# Matching a Mixed Surface: Substitutions in a Helical Minibinder Against a Rap1a/Tai Family Immunity Protein

## The site and the starting interface

A binder for this site has to satisfy several kinds of chemistry at once. Tyrosines and a methionine offer greasy, partly polar surface. Glycines and small side chains leave little relief to grip, and acidic and basic residues sit close enough together that a charge suited to one may repel its neighbour. The target is a Rap1a/Tai family immunity protein from *Aeromonas*, and the sequence used may be one domain of it. The binder is a 75-residue minibinder. Everything described here, structures and outcomes alike, is computed rather than measured, with each predicted complex judged at its binding interface.

Target sequence: MLYELCSSEKGDEFYYMNASECRGYITGVADTLDGFSFCIPNQVTKGQNADIVTKYLSDHPEDRHRDGHAITAQALSLAFPCATKK

Starting binder sequence: MTEREAKELLAEFKVTPKIVKEIARRLAEEYGRPFDKERLLRSFREFAREFFEEFPEVPEEVREEYFRRLEEAFQ

Backbone model:
């Protein structure tokens, strides 16, 4: 589950593997959907995006069972909405 | 980092880029966008640069192997 990967802390078993997998997954989803589902400012790092998704999962235990790409898109769209067309 | 931790990280590098590439391809299709494999590869290179800057304890040999496996996964 994405939450388990992203909530791993230094000292945990498999920490480096989990941190890498978490950030890599979020990077792939963000690359695909940026400019469409959310609009990430240039200054935002890959690590910052991972932190945003992790906080969303921490705050929303009812969503932890959902597909990782859906959760990633939900979390990033809340943090970085695109400008609304008029 | 320990030798065990390095082996675990390298094992992840072999599998996860392929999995994420497939998920990205499916998402691009779902949203009616062309799948841009080269842009995704650049995004993974940026992620790795940031990762190794944040985790300087990762040995250079492991970093080099990551980039080799990343290029292989995107063949």
């Amino acid at each position: 589950m994405l939450y388990e990967l992203c909530s791993s802390e230094k000292g945990d078993e498999f920490y480096y593997m989990n941190a890498s997998e978490c950030r890599g997954y979020i990077t792939g989803v963000a690359d695909t959907l940026d400019g469409f589902s959310f609009c990430i400012p240039n200054q935002v790092t890959k690590g910052q995006n991972a932190d945003i998704v992790t906080k969303y999962l921490s705050d929303h235990p009812e969503d932890r069972h959902r597909d990782g790409h859906a959760i990633t898109a939900q979390a990033l769209s809340l943090a970085f909405p695109c400008a609304t067309k008029k | 980092m320990t030798e065990r931790e390095a082996k675990e990280l390298l094992a992840e590098f072999k599998v996860t880029p392929k999995i994420v590439k497939e998920i990205a391809r499916r998402l691009a299709e779902e949203y009616g966008r062309p799948f841009d494999k080269e842009r995704l590869l650049r995004s993974f290179r940026e992620f790795a640069r940031e990762f190794f800057e944040e985790f300087p304890e990762v040995p250079e040999e492991v970093r080099e192997e990551y980039f080799r496996r990343l290029e292989e996964a995107f063949q």

Two binder helices carry most of the starting interface. On helix 1, E5 and L9 pack on the target's Y16, E8 on its F14, and E12 on its M17, S20 and E21. Further along, V20 and I23 meet the target's Y25, while L27 reaches its V29 and H69. On helix 2, R39 pairs with the target's D31, F44 and F47 cover the surface around its G24, E50 contacts its T45 and K46, and E54 forms a salt bridge with its R23. This design is the first incumbent, the running best against which each variant is compared.

## The Y16 end and the R23 salt bridge

The opening variant carries a single substitution, E5Q, near the start of helix 1. It is expected to leave affinity about where it is, and the incumbent stays. E5 packs on the target's Y16, and Q5 does the same. The two side chains are similar in size, so the contact probably depends little on the negative charge.

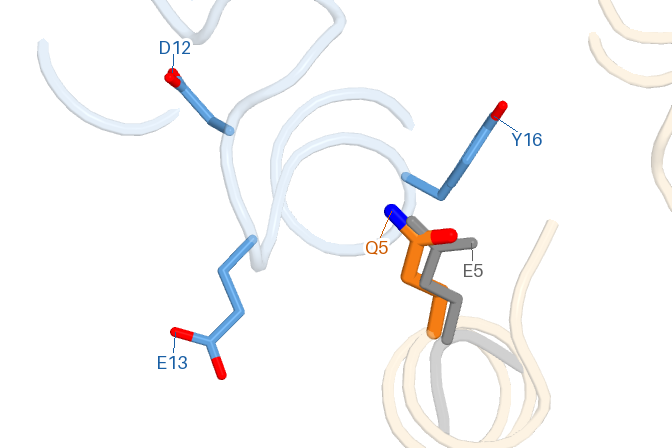
Close-up of E5Q, with the target's D12, E13 and Y16. In every panel, a dashed line is a polar contact in that particular model; the description keeps to bonds found in a majority of the models.

The next variant combines Y31I, E50M and F51R. Together they are expected to hurt badly, so the incumbent is kept. In the incumbent, Y31 packs on the target's L33, E50 packs on T45 and K46 and hydrogen-bonds to the backbone of K46 and G47, and F51 lies against A19 and S20. The variant's predicted placement is too uncertain for its new contacts to be read. F51R may contribute by putting a charge where an aromatic ring sat, but the three effects cannot be separated.

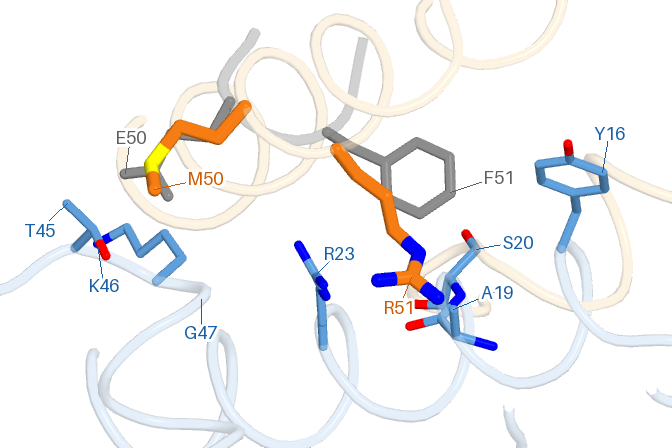
Close-up of F51R and E50M, with the variant laid onto the earlier design's pose and the target's Y16, A19, S20, R23, T45, K46 and G47.

E54D, on helix 2, is made alone. It is expected to change affinity very little, and the incumbent remains in place. Aspartate keeps the negative charge and the salt bridge to the target's R23, which plausibly explains the even result. Elsewhere, the binder's F44 no longer registers against the target's G24, with no clear cost.

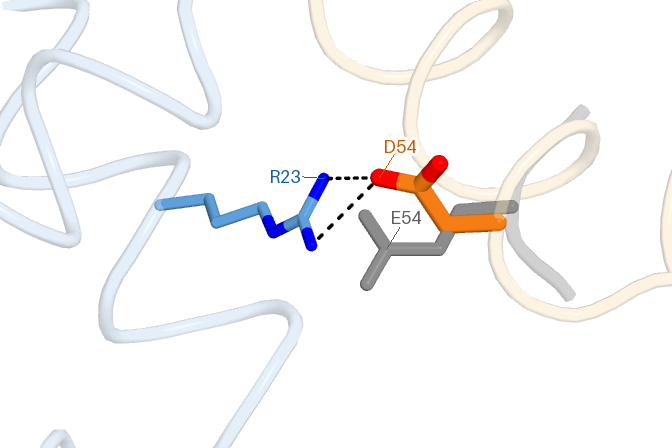
Close-up of E54D, with the target's R23.

L9V, R33K and E54G come together in the following variant. The set is expected to reduce affinity sharply, and none of it is carried forward. V9 still packs on the target's Y16. K33 keeps its contact with F36 and a hydrogen bond to the backbone of T32, but loses the one to the backbone of D34. G54 has no side chain to offer R23, so the salt bridge disappears. That loss of charge pairing is a likely contributor, though not an isolated one.

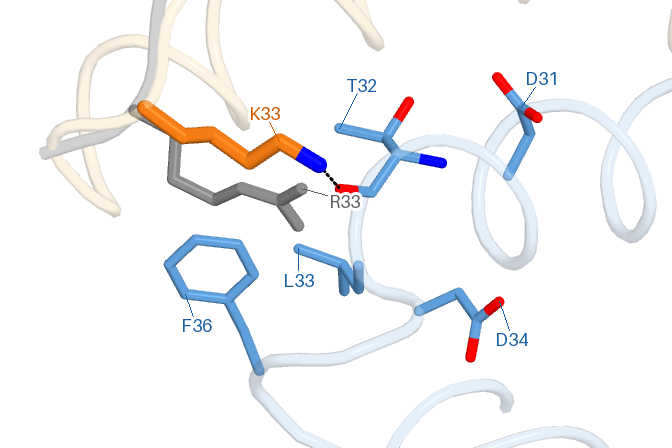
Close-up of R33K, with the target's D31, T32, L33, D34 and F36.

## The T32 loop and the M17–E21 helix

V20N, A24E and R33Y are tested as a set. They are expected to hurt badly, and the incumbent is retained. N20 gives up packing on the target's Y25 for a hydrogen bond to the backbone of G24. E24 packs on T32 but brings its negative charge near the target's D31. Y33 packs on T32 and F36 and loses the hydrogen bond to the backbone of D34. Repulsion between E24 and D31 may be part of the penalty, but the variant does not isolate it.

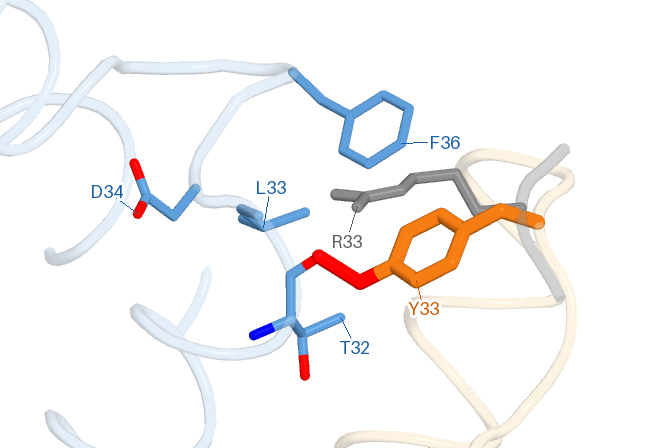
Close-up of R33Y, with the target's T32, L33, D34 and F36.

Another variant joins E12D, A24L and E54S. It is expected to reduce affinity sharply, so the incumbent stands. E12 contacts the target's M17, S20 and E21, with hydrogen bonds to S20 and to the backbone of E21. A24 lies only at the margin of G28 and T32, and E54 holds R23. No dependable arrangement emerges for the variant, which leaves the new contacts unknown. Serine cannot replace the charge of E54, and that may matter here.

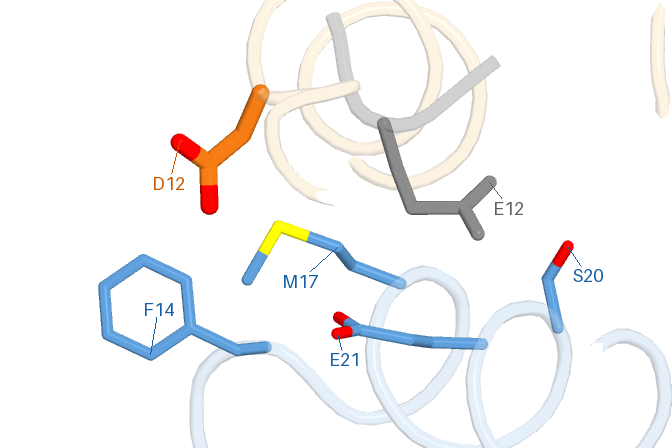
Close-up of E12D, with the variant laid onto the earlier design's pose and the target's F14, M17, S20 and E21.

E12P, Y31D and F44L are then made together. This combination is expected to hurt badly and is not kept. P12 retains only marginal contact with the target's M17 and E21, and the hydrogen bonds made by E12 are gone. D31 of the binder has little hold on the target's L33, where Y31 had packed. L44, by contrast, still packs on G24 and adds T27. The weakened contacts at positions 12 and 31 probably outweigh that addition.

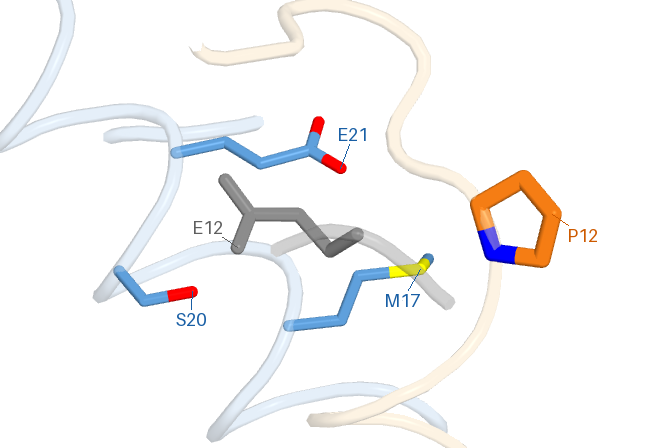
Close-up of E12P, with the target's M17, S20 and E21.

L9H is a lone substitution on helix 1. It is expected to reduce affinity sharply, and the incumbent is unchanged. L9 packs on the target's Y16, whereas H9 turns to E13, packing on it and hydrogen-bonding to its backbone. Nearby, E5 loses Y16, E8 loses F14 and E12 loses M17, although L27 gains L33. A likely reason is that the more polar histidine does not replace leucine's greasy contact.

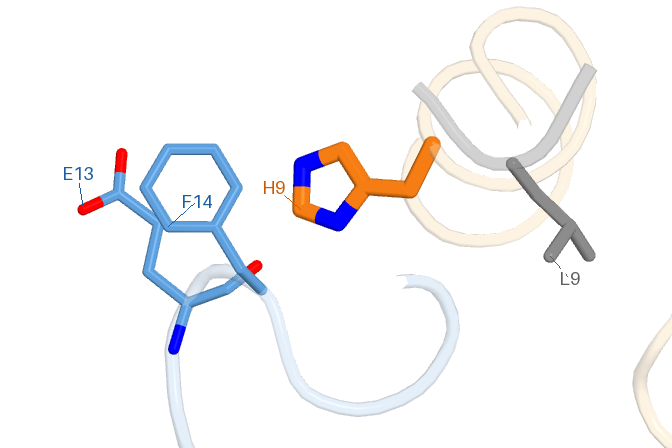
Close-up of L9H, with the old binder laid onto the new pose and the target's E13 and F14.

## The K46 edge and the G24 surface

Here E8Q, A24V and E50M are combined. The variant is expected to hurt badly, and the incumbent holds its place. Q8 still packs on the target's F14, and V24 gains firmer contact with G28 and T32. M50, however, has only a marginal contact with K46 and no hydrogen bonds to the backbone of K46 or G47. The binder's E46 also loses its salt bridge with K46. Replacing a charged side chain with an uncharged one beside a lysine is a plausible source of the loss.

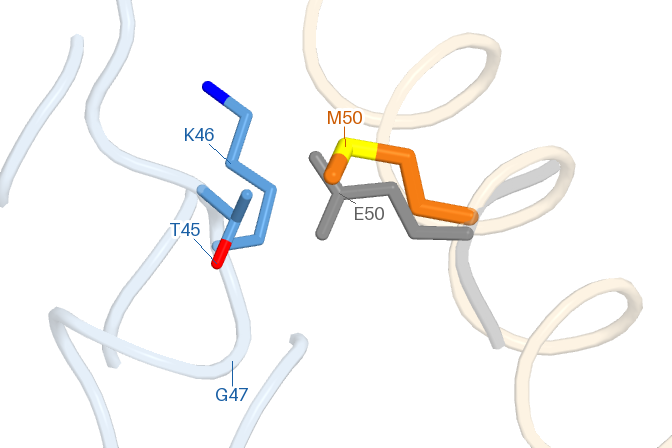
Close-up of E50M, with the target's T45, K46 and G47.

F44W is made by itself on helix 2. It is expected to reduce affinity, and F44 is kept. W44 still packs on the target's G24, so the local contact survives. Around it, E12 loses M17 and I23 exchanges Y25 for H69, while E8 gains M17 and L27 gains L33. The larger ring may fit this surface less comfortably, but the mixed contact changes do not settle the matter.

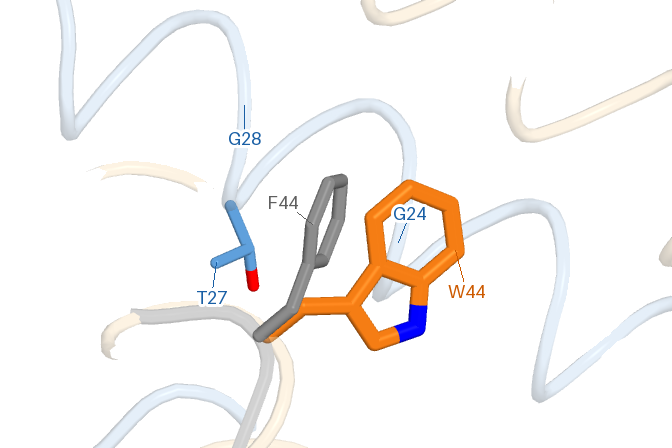
Close-up of F44W, with the target's G24, T27 and G28.

A further variant contains E12Q, L27S and E54K. It is expected to hurt badly, and the incumbent is carried on. Before the change, E12 contacts the target's M17, S20 and E21, L27 packs on V29 and H69, and E54 pairs with R23. The prediction does not place the variant reliably, so no new contacts can be described. E54K would set a positive charge against the positive R23, a likely liability within a set that cannot be divided.

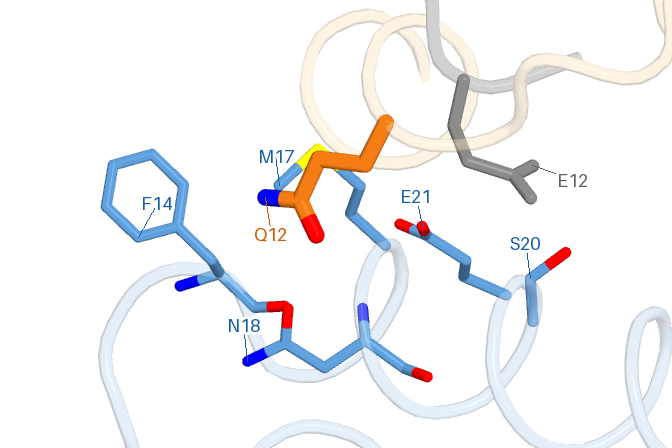
Close-up of E12Q, with the variant laid onto the earlier design's pose and the target's F14, M17, N18, S20 and E21.

A28V, S43H and E50A form the next set. Affinity is expected to fall sharply, leaving the incumbent as it was. A28 only grazes the target's T32, S43 packs on and hydrogen-bonds to D31, and E50 engages T45, K46 and G47. The binding arrangement is again unresolved. Alanine lacks the charge and polar groups of E50, which may contribute, but the individual effects remain unknown.

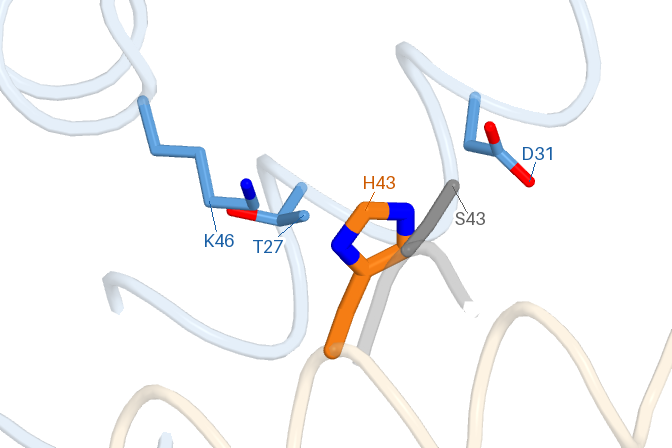
Close-up of S43H, with the target's T27, D31 and K46.

## From the Y25–H69 patch to the R23 surface

I23L is a single substitution on helix 1. It is expected to enhance affinity and becomes the new incumbent. I23 packs on the target's Y25, and L23 packs on both Y25 and H69. Leucine is as greasy as isoleucine but differently branched, so a better fit between these two rings is a reasonable inference. Nearby, E8 gains the target's M17, R33 gains T32, and E12 no longer sits notably close to the like-charged E21.

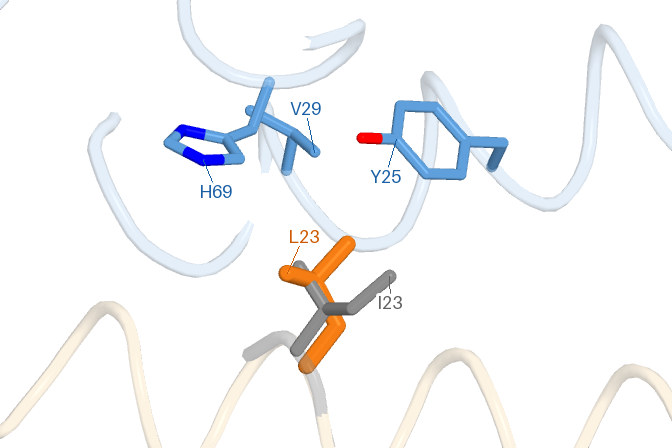
Close-up of I23L, with the target's Y25, V29 and H69.

With L23 in place, E12K, Y31H and F47M are introduced. The combination is expected to hurt, and the I23L incumbent is retained. K12 gains a salt bridge with the target's E21 but loses its contacts with S20. H31 still packs on L33. M47 keeps R23, T27 and K46 while losing S20 and G24, and R33 loses T32. The new charge pair evidently does not compensate for the whole set of changes, and no single substitution can be blamed.

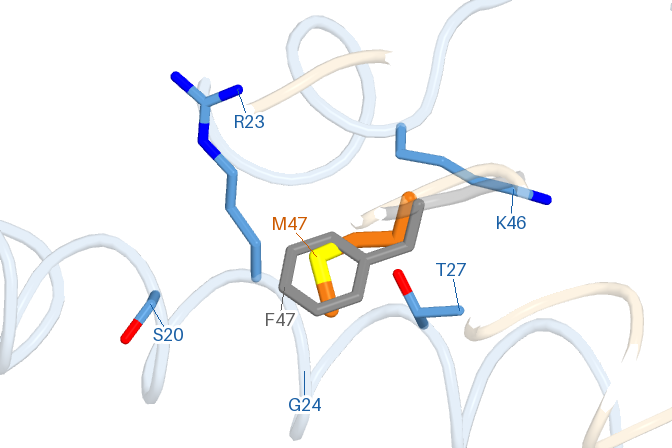
Close-up of F47M, with the target's S20, R23, G24, T27 and K46.

E8R, F47M and E54Q make up another variant. It is expected to reduce affinity, so the incumbent persists. R8 loses the target's F14 and M17, and Q54 loses R23. M47 keeps R23, G24, T27 and K46 but not S20. E12 also loses S20 and E21, despite small gains by V20 on G24 and R39 on D34. The uncharged Q54 cannot form a salt bridge, which probably adds to the cost.

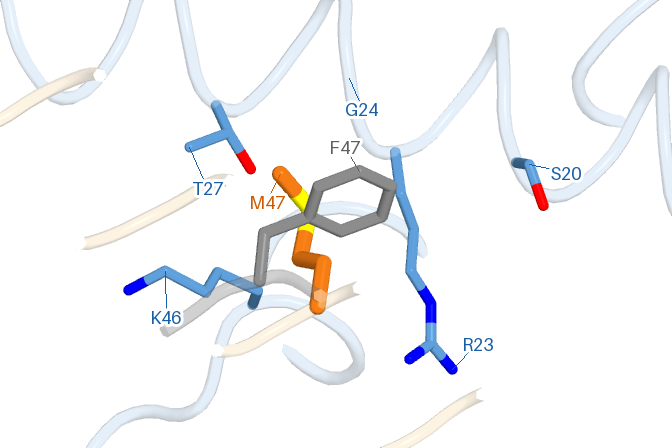
Close-up of F47M, with the target's S20, R23, G24, T27 and K46.

A24L, F47Y and F51Y are tried together. They are expected to hurt badly, and the incumbent is preserved. F47 spans the target's S20, R23, G24, T27 and K46, F51 packs on A19, S20 and R23, and A24 has only slight contact with G28 and T32. The modelled complex is too uncertain to show what replaces these contacts. The added polarity of two tyrosines may be unwelcome, but the larger L24 confuses the comparison.

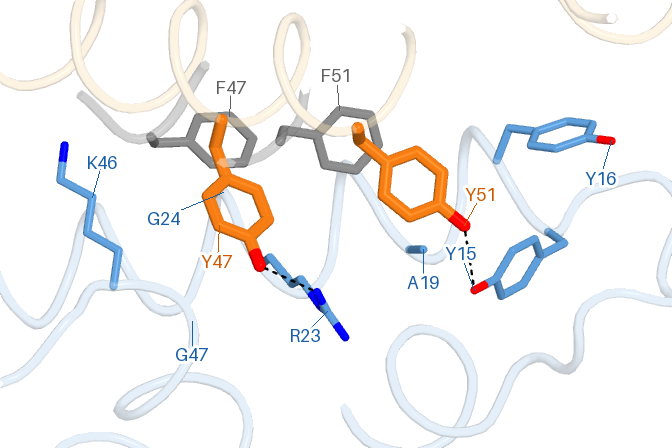
Close-up of F47Y and F51Y, with the target's Y15, Y16, A19, R23, G24, K46 and G47.

## The G24–T27 surface and the Y16 end

E5Q, F44L and F47M are now combined on the I23L background. The variant is expected to help, and all three substitutions join L23 in the new incumbent. Q5 still packs on the target's Y16. L44 keeps T27 but loses G24, while M47 keeps R23, T27 and K46 but loses S20 and G24. V20 exchanges Y25 for G24, R33 loses T32, the binder's E46 loses its salt bridge with K46, and E8 comes near the like-charged E13. These contacts do not explain the improvement. Flexible, nonaromatic side chains may suit this surface, but the credit belongs to the combination.

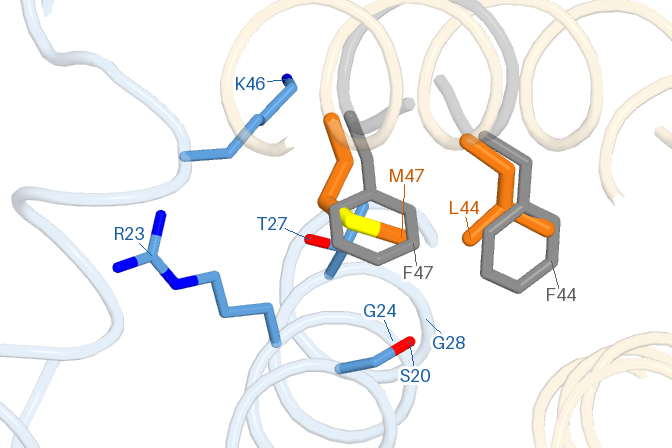
Close-up of F47M and F44L, with the target's S20, R23, G24, T27, G28 and K46.

L9K is made alone on that background. It is expected to hurt, and L9 is kept. K9 leaves the target's Y16 and packs on M17. F13 gains M17 and E21, and the backbone of K14 hydrogen-bonds to E21. In exchange, M1 and Q5 lose Y16, and R4 loses its salt bridge with E13. A charged lysine is probably a poor substitute for leucine's greasy contact with the tyrosine.

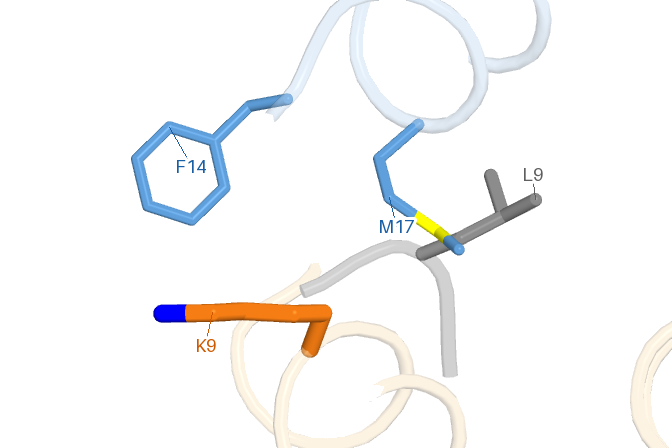
Close-up of L9K, with the old binder laid onto the new pose and the target's F14 and M17.

## The complete interface

The overall best design combines E5Q, I23L, F44L and F47M, and is expected to enhance affinity greatly over the starting binder.

Final binder sequence: MTERQAKELLAEFKVTPKIVKELARRLAEEYGRPFDKERLLRSLREMAREFFEEFPEVPEEVREEYFRRLEEAFQ

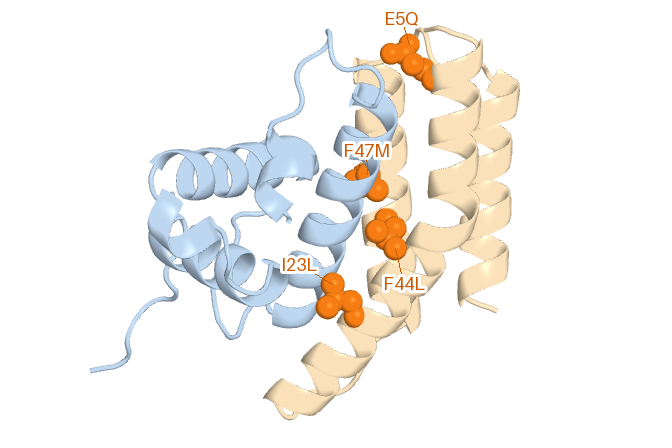
The whole final complex, with the target in pale blue, the binder in pale orange and the side chains that differ from the start as orange spheres.

## What this target wants from a binder

The predictions favor a greasy side chain at binder position 9, facing the target's Y16. Histidine and lysine are each expected to hurt there on their own; valine keeps the contact but appears only in a losing combination. Position 5 is more tolerant, since glutamate and glutamine perform about equally in the starting design.

At position 23, leucine is favored over isoleucine beside the target's Y25. At positions 44 and 47, leucine and methionine are favored as part of the final combination, though each also appears in losing sets. Tryptophan at 44 is expected to hurt by itself, which advises against simply adding aromatic bulk near G24.

Position 54 calls for an acid to meet the target's R23. Aspartate serves about as well as glutamate, while every variant with glycine, serine, lysine or glutamine there fares worse, always alongside other substitutions. Retaining E50 near K46 and G47 is also prudent, as is retaining E12 near M17 and S20, but neither position is tested alone. The salt bridge between K12 and the target's E21 shows that a new charge pair does not guarantee a better design.

The remaining contacts, including R39 and S43 with D31, F51 with A19, S20 and R23, and L27 with V29 and H69, are sensible to preserve. Evidence for them is indirect: R39 is never changed, and the others change only within losing sets. Overall, the predictions favor greasy contacts on the tyrosines, acids facing R23 and K46, and caution about placing negative charge near D31 or polar groups against Y16.